Engineer: A methionine sits midway along a strand of our target, a glyoxalase/fosfomycin resistance/dioxygenase domain-containing protein from Conexibacter. The target sequence is: MGETKTRVATPALMPVMSFSEGVRTIEWLCAAFGFEQAMVVAGEDGFVHHCELALGRQLLMGGSAGGDATVWKQIAHPPGRAMFYVALDGGLEAHCERARAAGAEIVIEIEQKEYGGADYSARDPEGNLWTFGTYVPELPR

The starting minibinder, 90 residues long, is: LTDREYFLRFAARLIGLGDYIPDELIRNRDVEKITLEVKPERKGDRVRIVLRIIVEGKKTKTYTILKLMSKEDFERFMEAVEDFKRAVGQ

Structure prediction before any mutation:
């Protein structure tokens, strides 16, 4: 009888993105924001049938808009309309410079917040808005 | 199920793809040959595979699948591939 290992719980809420540039967007998110490709199913010309991108313990799911993916085609939000807040454990300045070097549009530079922590906001090449910050919301007791 | 349908469903289940391979590709009767290329790469205690599925018929379609998995899951995947080869007459 082997030892039971504690599994890290999968988040109950996982965002789903629609991509217009398929694998190019995935590669960009990895280079710019530090996502890791846990799973990618790609077809011809970089079309993404499905992907799972990891950042720490969080998953971002996604796929290319259009095509034969009937689930995504019927209900997918148009690419470029998503907004995210991502809490980082630290290293906000380095994260911002990495994103800038990868071609992110920095729309709000790093600002210290009166309620604690700092953040910056960037737009990815598909037009989605990302805010990365060090503020971690307190869950209800 | 045809040998092609069985193989595609088998491979998809082993690496957790479920229904992400389009049903039309699975059921297309014009398929003459399927080639599976697997390129594993060690990532510490994990293995990243790049699986390329080449489906030849009236048209050739290629699917590229990247999957990060445990070494245990990779070993099970490779064992199942060998079992499948034996089942189709190899």
């Amino acid at each position: 009888m082997g030892e039971t290992k504690t599994r890290v719980a999968t988040p109950a809420l996982m965002p789903v993105m629609s991509f217009s540039e398929g694998v190019r967007t995935i590669e960009w998110l990895c280079a710019a924001f530090g996502f890791e490709q846990a799973m990618v199913v790609a077809g011809e010309d970089g079309f993404v049938h499905h992907c799972e991108l990891a950042l720490g313990r969080q998953l971002l799911m996604g796929g290319s808009a259009g095509g034969d993916a009937t689930v995504w085609k019927q209900i997918a939000h148009p690419p470029g309309r998503a907004m995210f807040y991502v809490a980082l454990d630290g290293g906000l300045e380095a994260h911002c410079e990495r994103a800038r070097a990868a071609g992110a549009e920095i729309v709000i530079e790093i600002e210290q917040k009166e309620y604690g922590g700092a953040d910056y906001s960037a737009r990815d090449p598909e037009g989605n808005l990302w805010t990365f910050g060090t503020y971690v919301p307190e869950l209800p007791r | 199920l045809t040998d092609r349908e069985y193989f595609l469903r088998f491979a998809a289940r082993l690496i957790g793809l479920g229904d992400y391979i389009p049903d039309e590709l699975i059921r297309n009767r014009d398929v003459e040959k399927i080639t599976l290329e697997v390129k594993p790469e060690r990532k510490g205690d994990r293995v990243r595979i790049v699986l390329r599925i080449i489906v030849e018929g009236k048209k050739t379609k290629t699917y590229t699948i990247l999957k990060l998995m445990s070494k245990e899951d990779f070993e099970r995947f490779m064992e199942a591939v060998e079992d499948f080869k034996r089942a189709v007459g190899q």

How do they meet?

Analyst: All structures and binding effects here are computed, and none is measured. That methionine is the target's M39. The binder's third strand pairs with the target's strand, with backbone hydrogen bonds from binder T64, L66 and L68 to target A42, V40 and A38. Nearby, binder Y20 and P22 rest against the target's H50 and H49.

Engineer: With that design as the baseline, what does L66D+K67R do to the binder?

Analyst: It is expected to hurt. D66 keeps the backbone bond but loses leucine's packing on target Q37, and binder L68 stops packing on target A38. R67 still touches the methionine. Aspartate suits strands poorly, which may contribute.

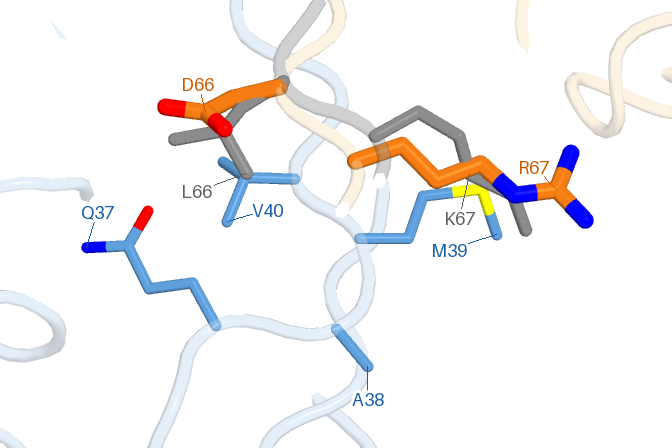
L66D+K67R near target Q37, M39 and V40, with old side chains gray, new ones orange and target residues blue. Throughout, dashed lines are the polar contacts of just the one model drawn; a bond that most other predictions lack is treated as absent in the text.

Engineer: And I65F+K67A?

Analyst: That should hurt badly, and no reliable pose emerges. In the baseline, I65 and K67 cover the target's V41 and M39. A bulky ring may not fit at 65, while alanine lacks lysine's long nonpolar stem, but the two effects cannot be separated.

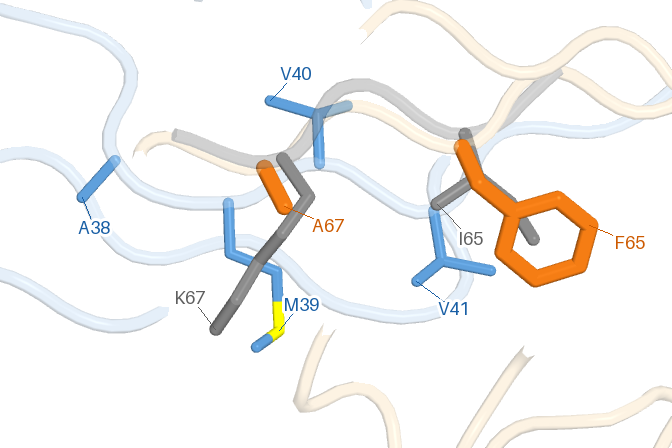
I65F+K67A beside target M39 and V41.

Engineer: What about T62S+Y63D+I65V, on the same strand?

Analyst: A large loss is predicted, again without a trustworthy pose. The original residues hydrogen-bond to target E44 and pack on its G43, H49 and V41. Shrinking all three, and placing an acid near E44, plausibly undermines this end of the pairing.

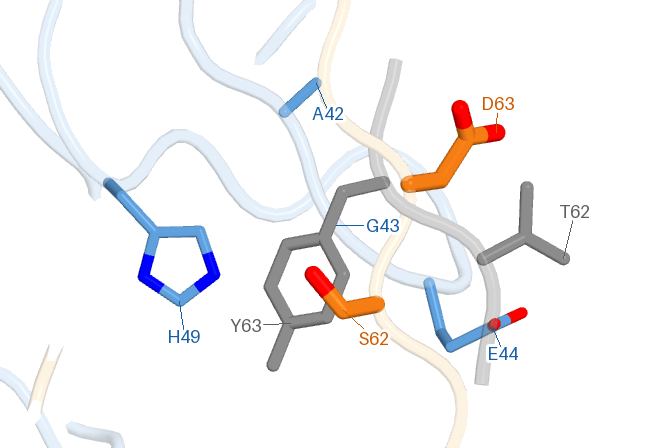
Y63D+T62S laid onto the baseline pose, near target G43, E44 and H49.

Engineer: How does T62R+L68F fare?

Analyst: Little change is expected. R62 replaces a backbone hydrogen bond with a salt bridge to target E44. F68 stays on target A38 but leaves E36, which also loses its salt bridge to binder R46. Gains and losses may cancel.

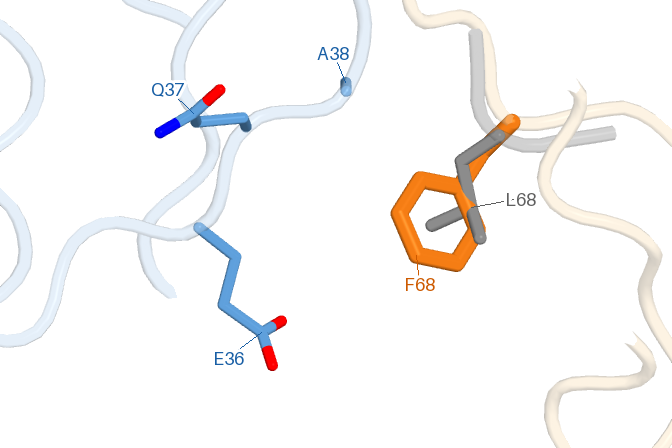
L68F beside target E36, Q37 and A38.

Engineer: And R46H+L68H?

Analyst: Predicted binding stays about level. H46, on the binder's second strand, gives up the salt bridge to target E36, while H68 holds the backbone bond and packing at target A38. That bridge therefore looks dispensable.

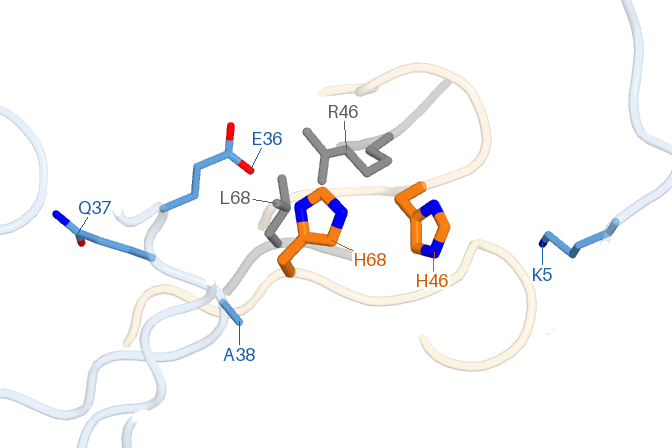
L68H+R46H near target E36 and A38.

Engineer: What happens with L17Y+K67Y?

Analyst: The pair is expected to hurt. Both tyrosines touch target M39, but position 17, on the binder's first helix, no longer reaches target V41. Rigid rings may fit this nonpolar patch less well than the original side chains.

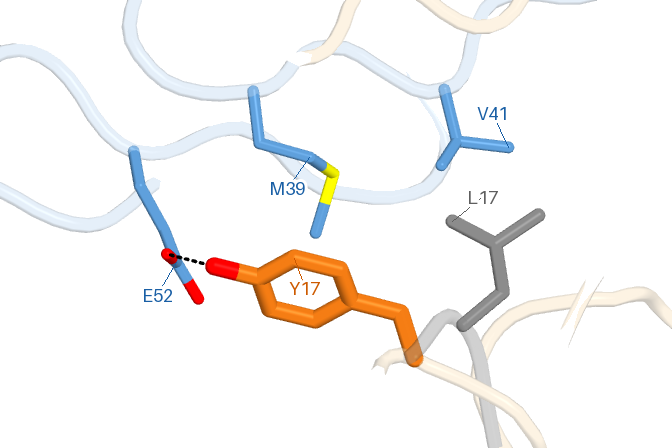
L17Y near target M39 and V41.

Engineer: How about K61F+T62N+Y63K?

Analyst: This trial should hurt too. F61 loses a faint contact with target E44, though N62 bonds to and packs on it. K63 retains target H49 but leaves G43, and binder Y20 picks up target V41. Losing a flat ring against the glycine is one possible cause.

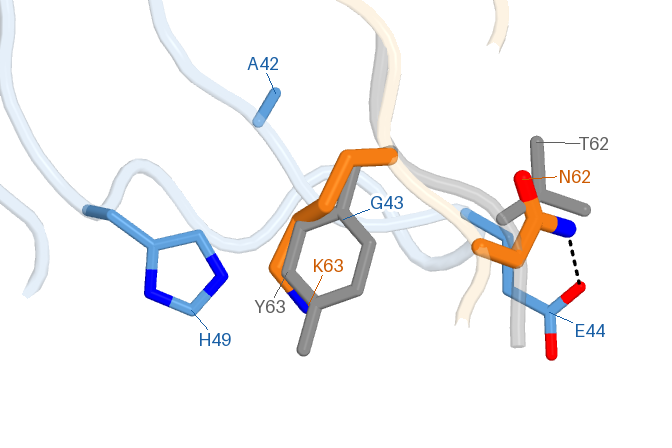
Y63K+T62N beside target G43, E44 and H49.

Engineer: What of K61A+L66V?

Analyst: It is expected to be neutral. A61 grazes target E44 as lysine does. V66 keeps the backbone bond to target V40 without packing on Q37, so losing that packing probably does not explain the aspartate variant's result.

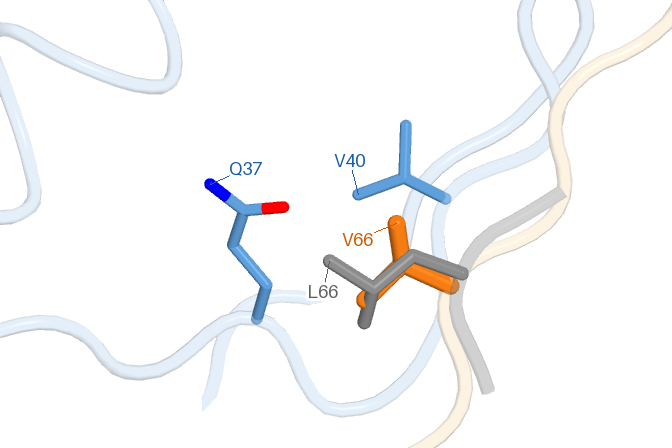
L66V beside target Q37 and V40.

Engineer: And L66R+L68K?

Analyst: The prediction is that they hurt. Both backbone bonds survive, and K68 takes over the salt bridge to target E36 from binder R46. Packing on target Q37 and A38 disappears, however, so charge may be a poor substitute for nonpolar contact here.

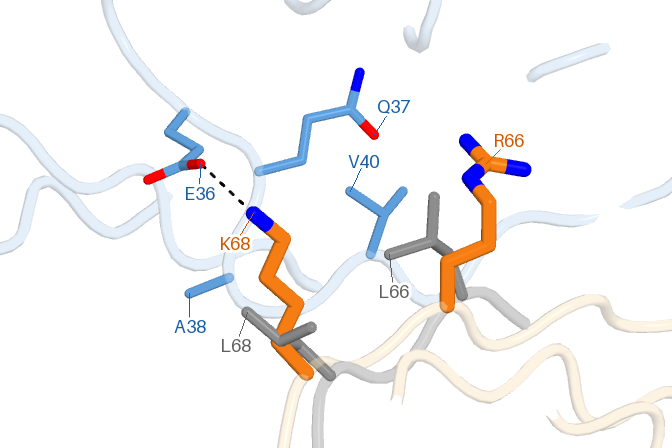
L66R+L68K along target E36, Q37, A38 and V40.

Engineer: Moving to the first helix and its following loop, what does G16M+L17M+Y20L do?

Analyst: Hardly anything, by prediction. M16 makes no lasting contact, and M17 leaves target V41 and only brushes M39. L20 packs on the target's M39 as well as H50, perhaps compensating.

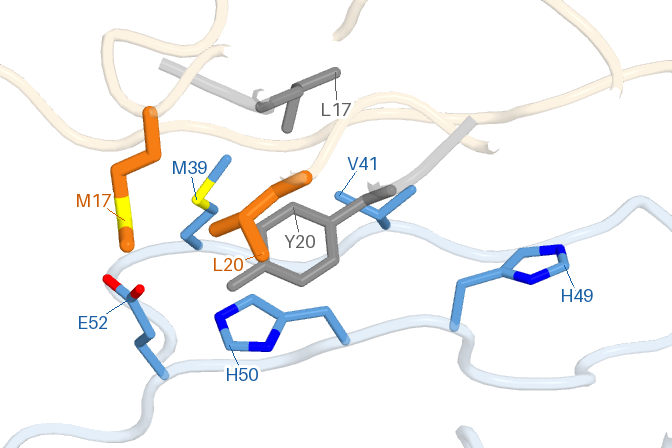
Y20L+L17M near target M39, V41 and H50.

Engineer: What comes of T64I+L66T?

Analyst: It is expected to help, and becomes the baseline. Both positions keep their backbone bonds. I64 adds packing on target E44, and binder T62 switches from bonding to packing there. T66 leaves target Q37, whose backbone now bonds to binder R48. Threonine's branched side chain suits strands, but neither mutation can take sole credit.

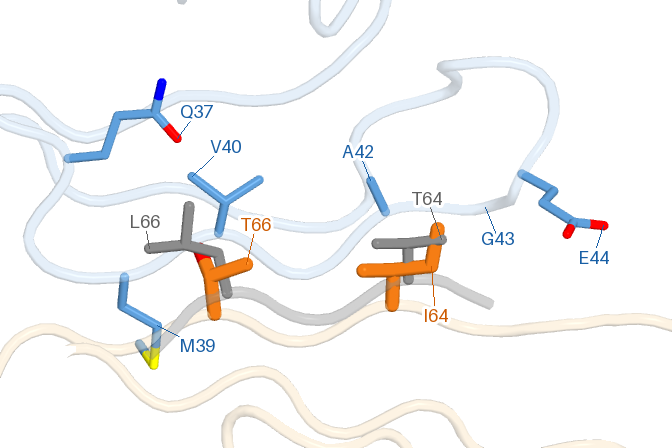
L66T+T64I opposite target Q37, V40, A42 and E44.

Engineer: From there, I64V+L68A?

Analyst: Expect it to hurt severely. The backbone bonds remain and A68 still touches target A38, but V64 loses target E44. Binder R46 and R48 let go of target E36 and Q37, and binder Y20 moves from target H50 to V41. Trimming both ends of the strand may loosen the whole interface.

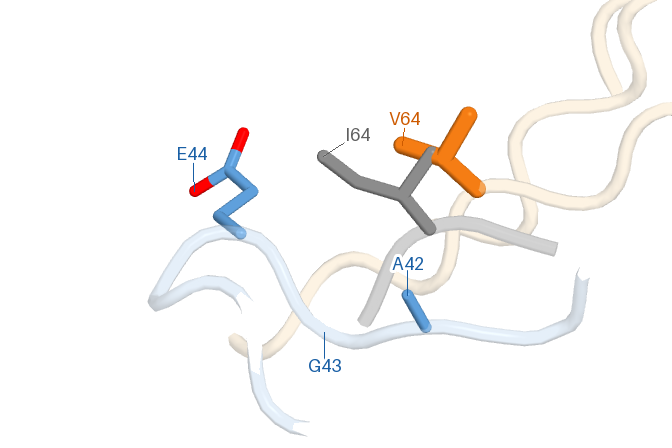
I64V beside target A42, G43 and E44.

Engineer: And Y20W+I34V+R48Q?

Analyst: No real difference is predicted. W20 covers the target's V41 and H49 in place of M39 and H50, trading one patch for another. Q48 loses the bond to target Q37, binder L68 regains target E36, and position 34 remains out of contact.

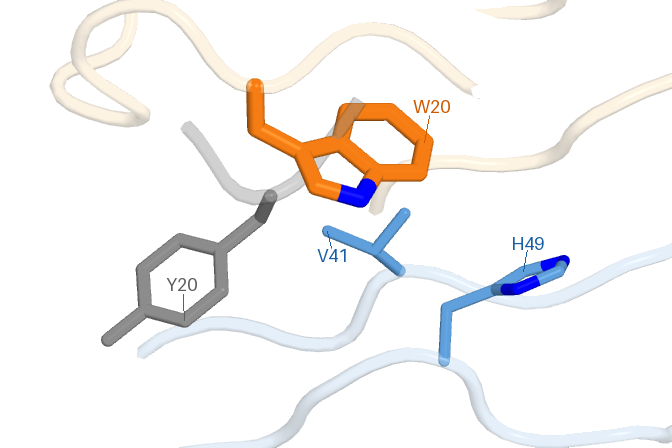
Y20W near target V41 and H49, with the old binder laid onto the new pose.

Engineer: What about D19F+Y20W+I64T?

Analyst: This is expected to help greatly, and it is the new baseline. The pose shifts, and W20 spans the target's M39, V41, H49 and H50, while F19 just brushes M39. Binder P22 gains target V41 and H49. The restored T64 drops its packing on target E44, and binder T62 returns to hydrogen bonding there. Binder L17 leaves target M39, and binder R48 leaves Q37. The broad indole ring seems well suited to this patch, but it brings no net gain in the previous trial, so its companions probably matter.

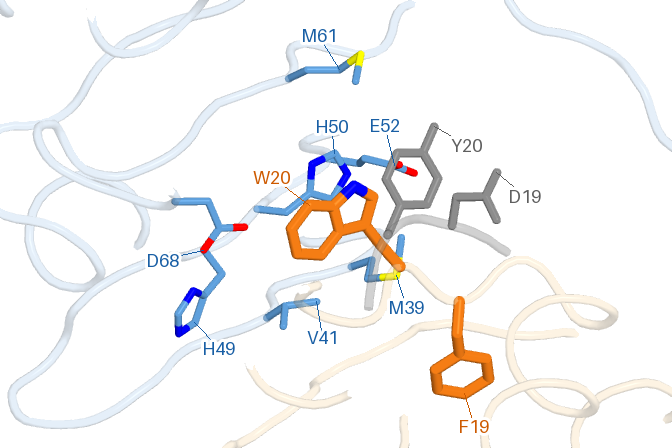
Y20W+D19F near target M39, V41, H49 and H50.

Engineer: On that baseline, K61E+T64Q?

Analyst: That is expected to hurt. Q64 keeps the backbone bond to target A42, and E61 loses only a light touch on target E44. Contacts explain little, though repulsion between the glutamates or losing a strand-favoring threonine could contribute.

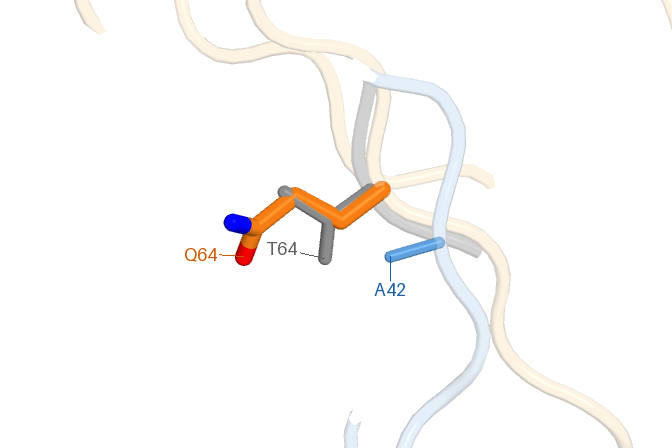
T64Q opposite target A42.

Engineer: How does G16R+L36V+R76A compare?

Analyst: It should make no appreciable difference. These positions, in the binder's first helix, first strand and third helix, have no steady target contact before or after.

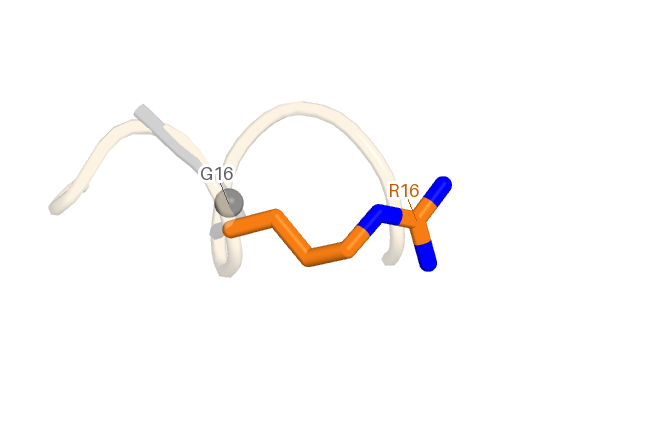
G16R, with no target residue close enough to draw.

Engineer: And F7L+P40A+R76A?

Analyst: Predicted binding holds steady. The mutations lie in those same parts of the binder, and none engages the target.

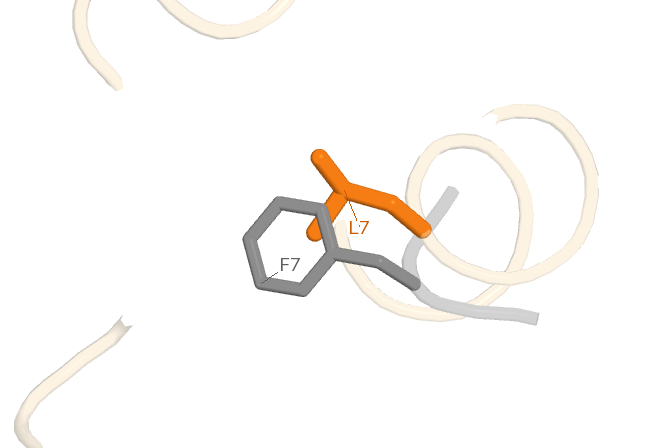
F7L, with no target residue within drawing range.

Engineer: What does L36V+V55I do?

Analyst: A neutral result is expected. These conservative swaps, in the binder's first and second strands, stay clear of the interface.

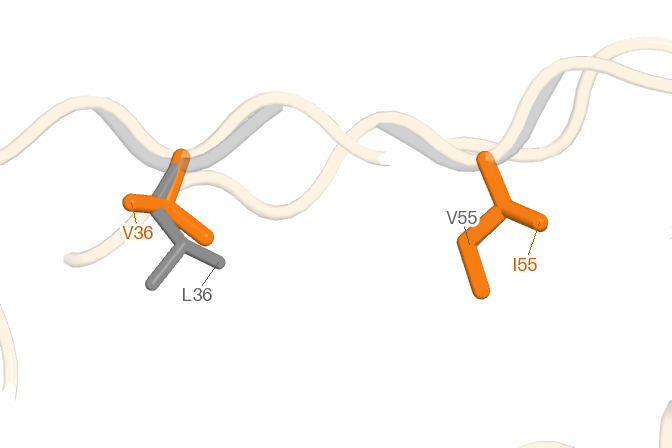
L36V+V55I, with no target residue near enough to show.

Engineer: And D3E+Y6H+K71E?

Analyst: They are expected neither to help nor to hurt. All sit on the binder's first or third helix without lasting target contact, which probably explains why even a charge reversal goes unnoticed.

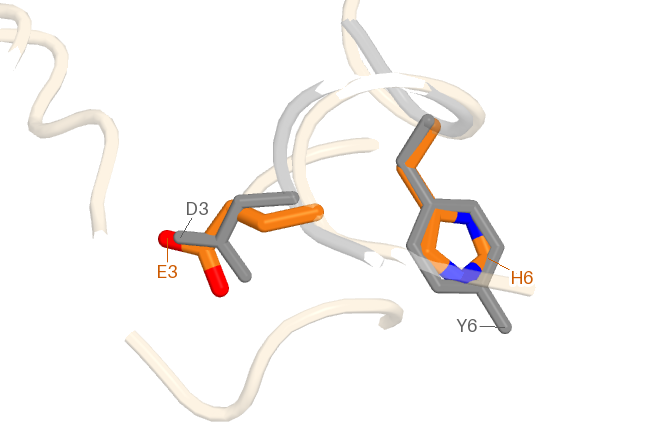
D3E+Y6H, with no target residue in range.

Engineer: Which design is best overall?

Analyst: The one carrying D19F+Y20W+L66T, with position 64 back at threonine. Its modelled interface is confident, and it is predicted to bind far better than the start. Its sequence is: LTDREYFLRFAARLIGLGFWIPDELIRNRDVEKITLEVKPERKGDRVRIVLRIIVEGKKTKTYTITKLMSKEDFERFMEAVEDFKRAVGQ

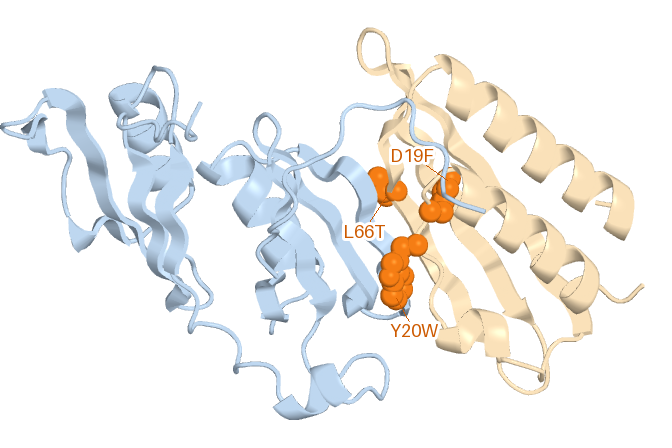
The final complex, with the target pale blue, the binder pale orange and side chains that differ from the start as orange spheres.

Engineer: So what does this target want from a binder?

Analyst: The predictions favor a paired strand, with binder positions 64, 66 and 68 bonding to the backbone of target A42, V40 and A38. Threonine suits 64 and 66, while 68 accepts leucine or a ring. They also favor covering the target's M39, V41, H49 and H50, using binder I65, the stem of K67, Y63, P22 and a broad aromatic W20 alongside F19. Binder T62 and E24 add contacts with target E44 and H49.

Salt bridges to the target's glutamates show no clear predicted benefit, nor do mutations away from the interface. The things to avoid appear to be charge at 66, alanine or lysine at 68, glutamine at 64 alongside an acid at 61, and replacing Y63, I65 or K67. Each warning comes from combined mutations, so individual blame remains an inference.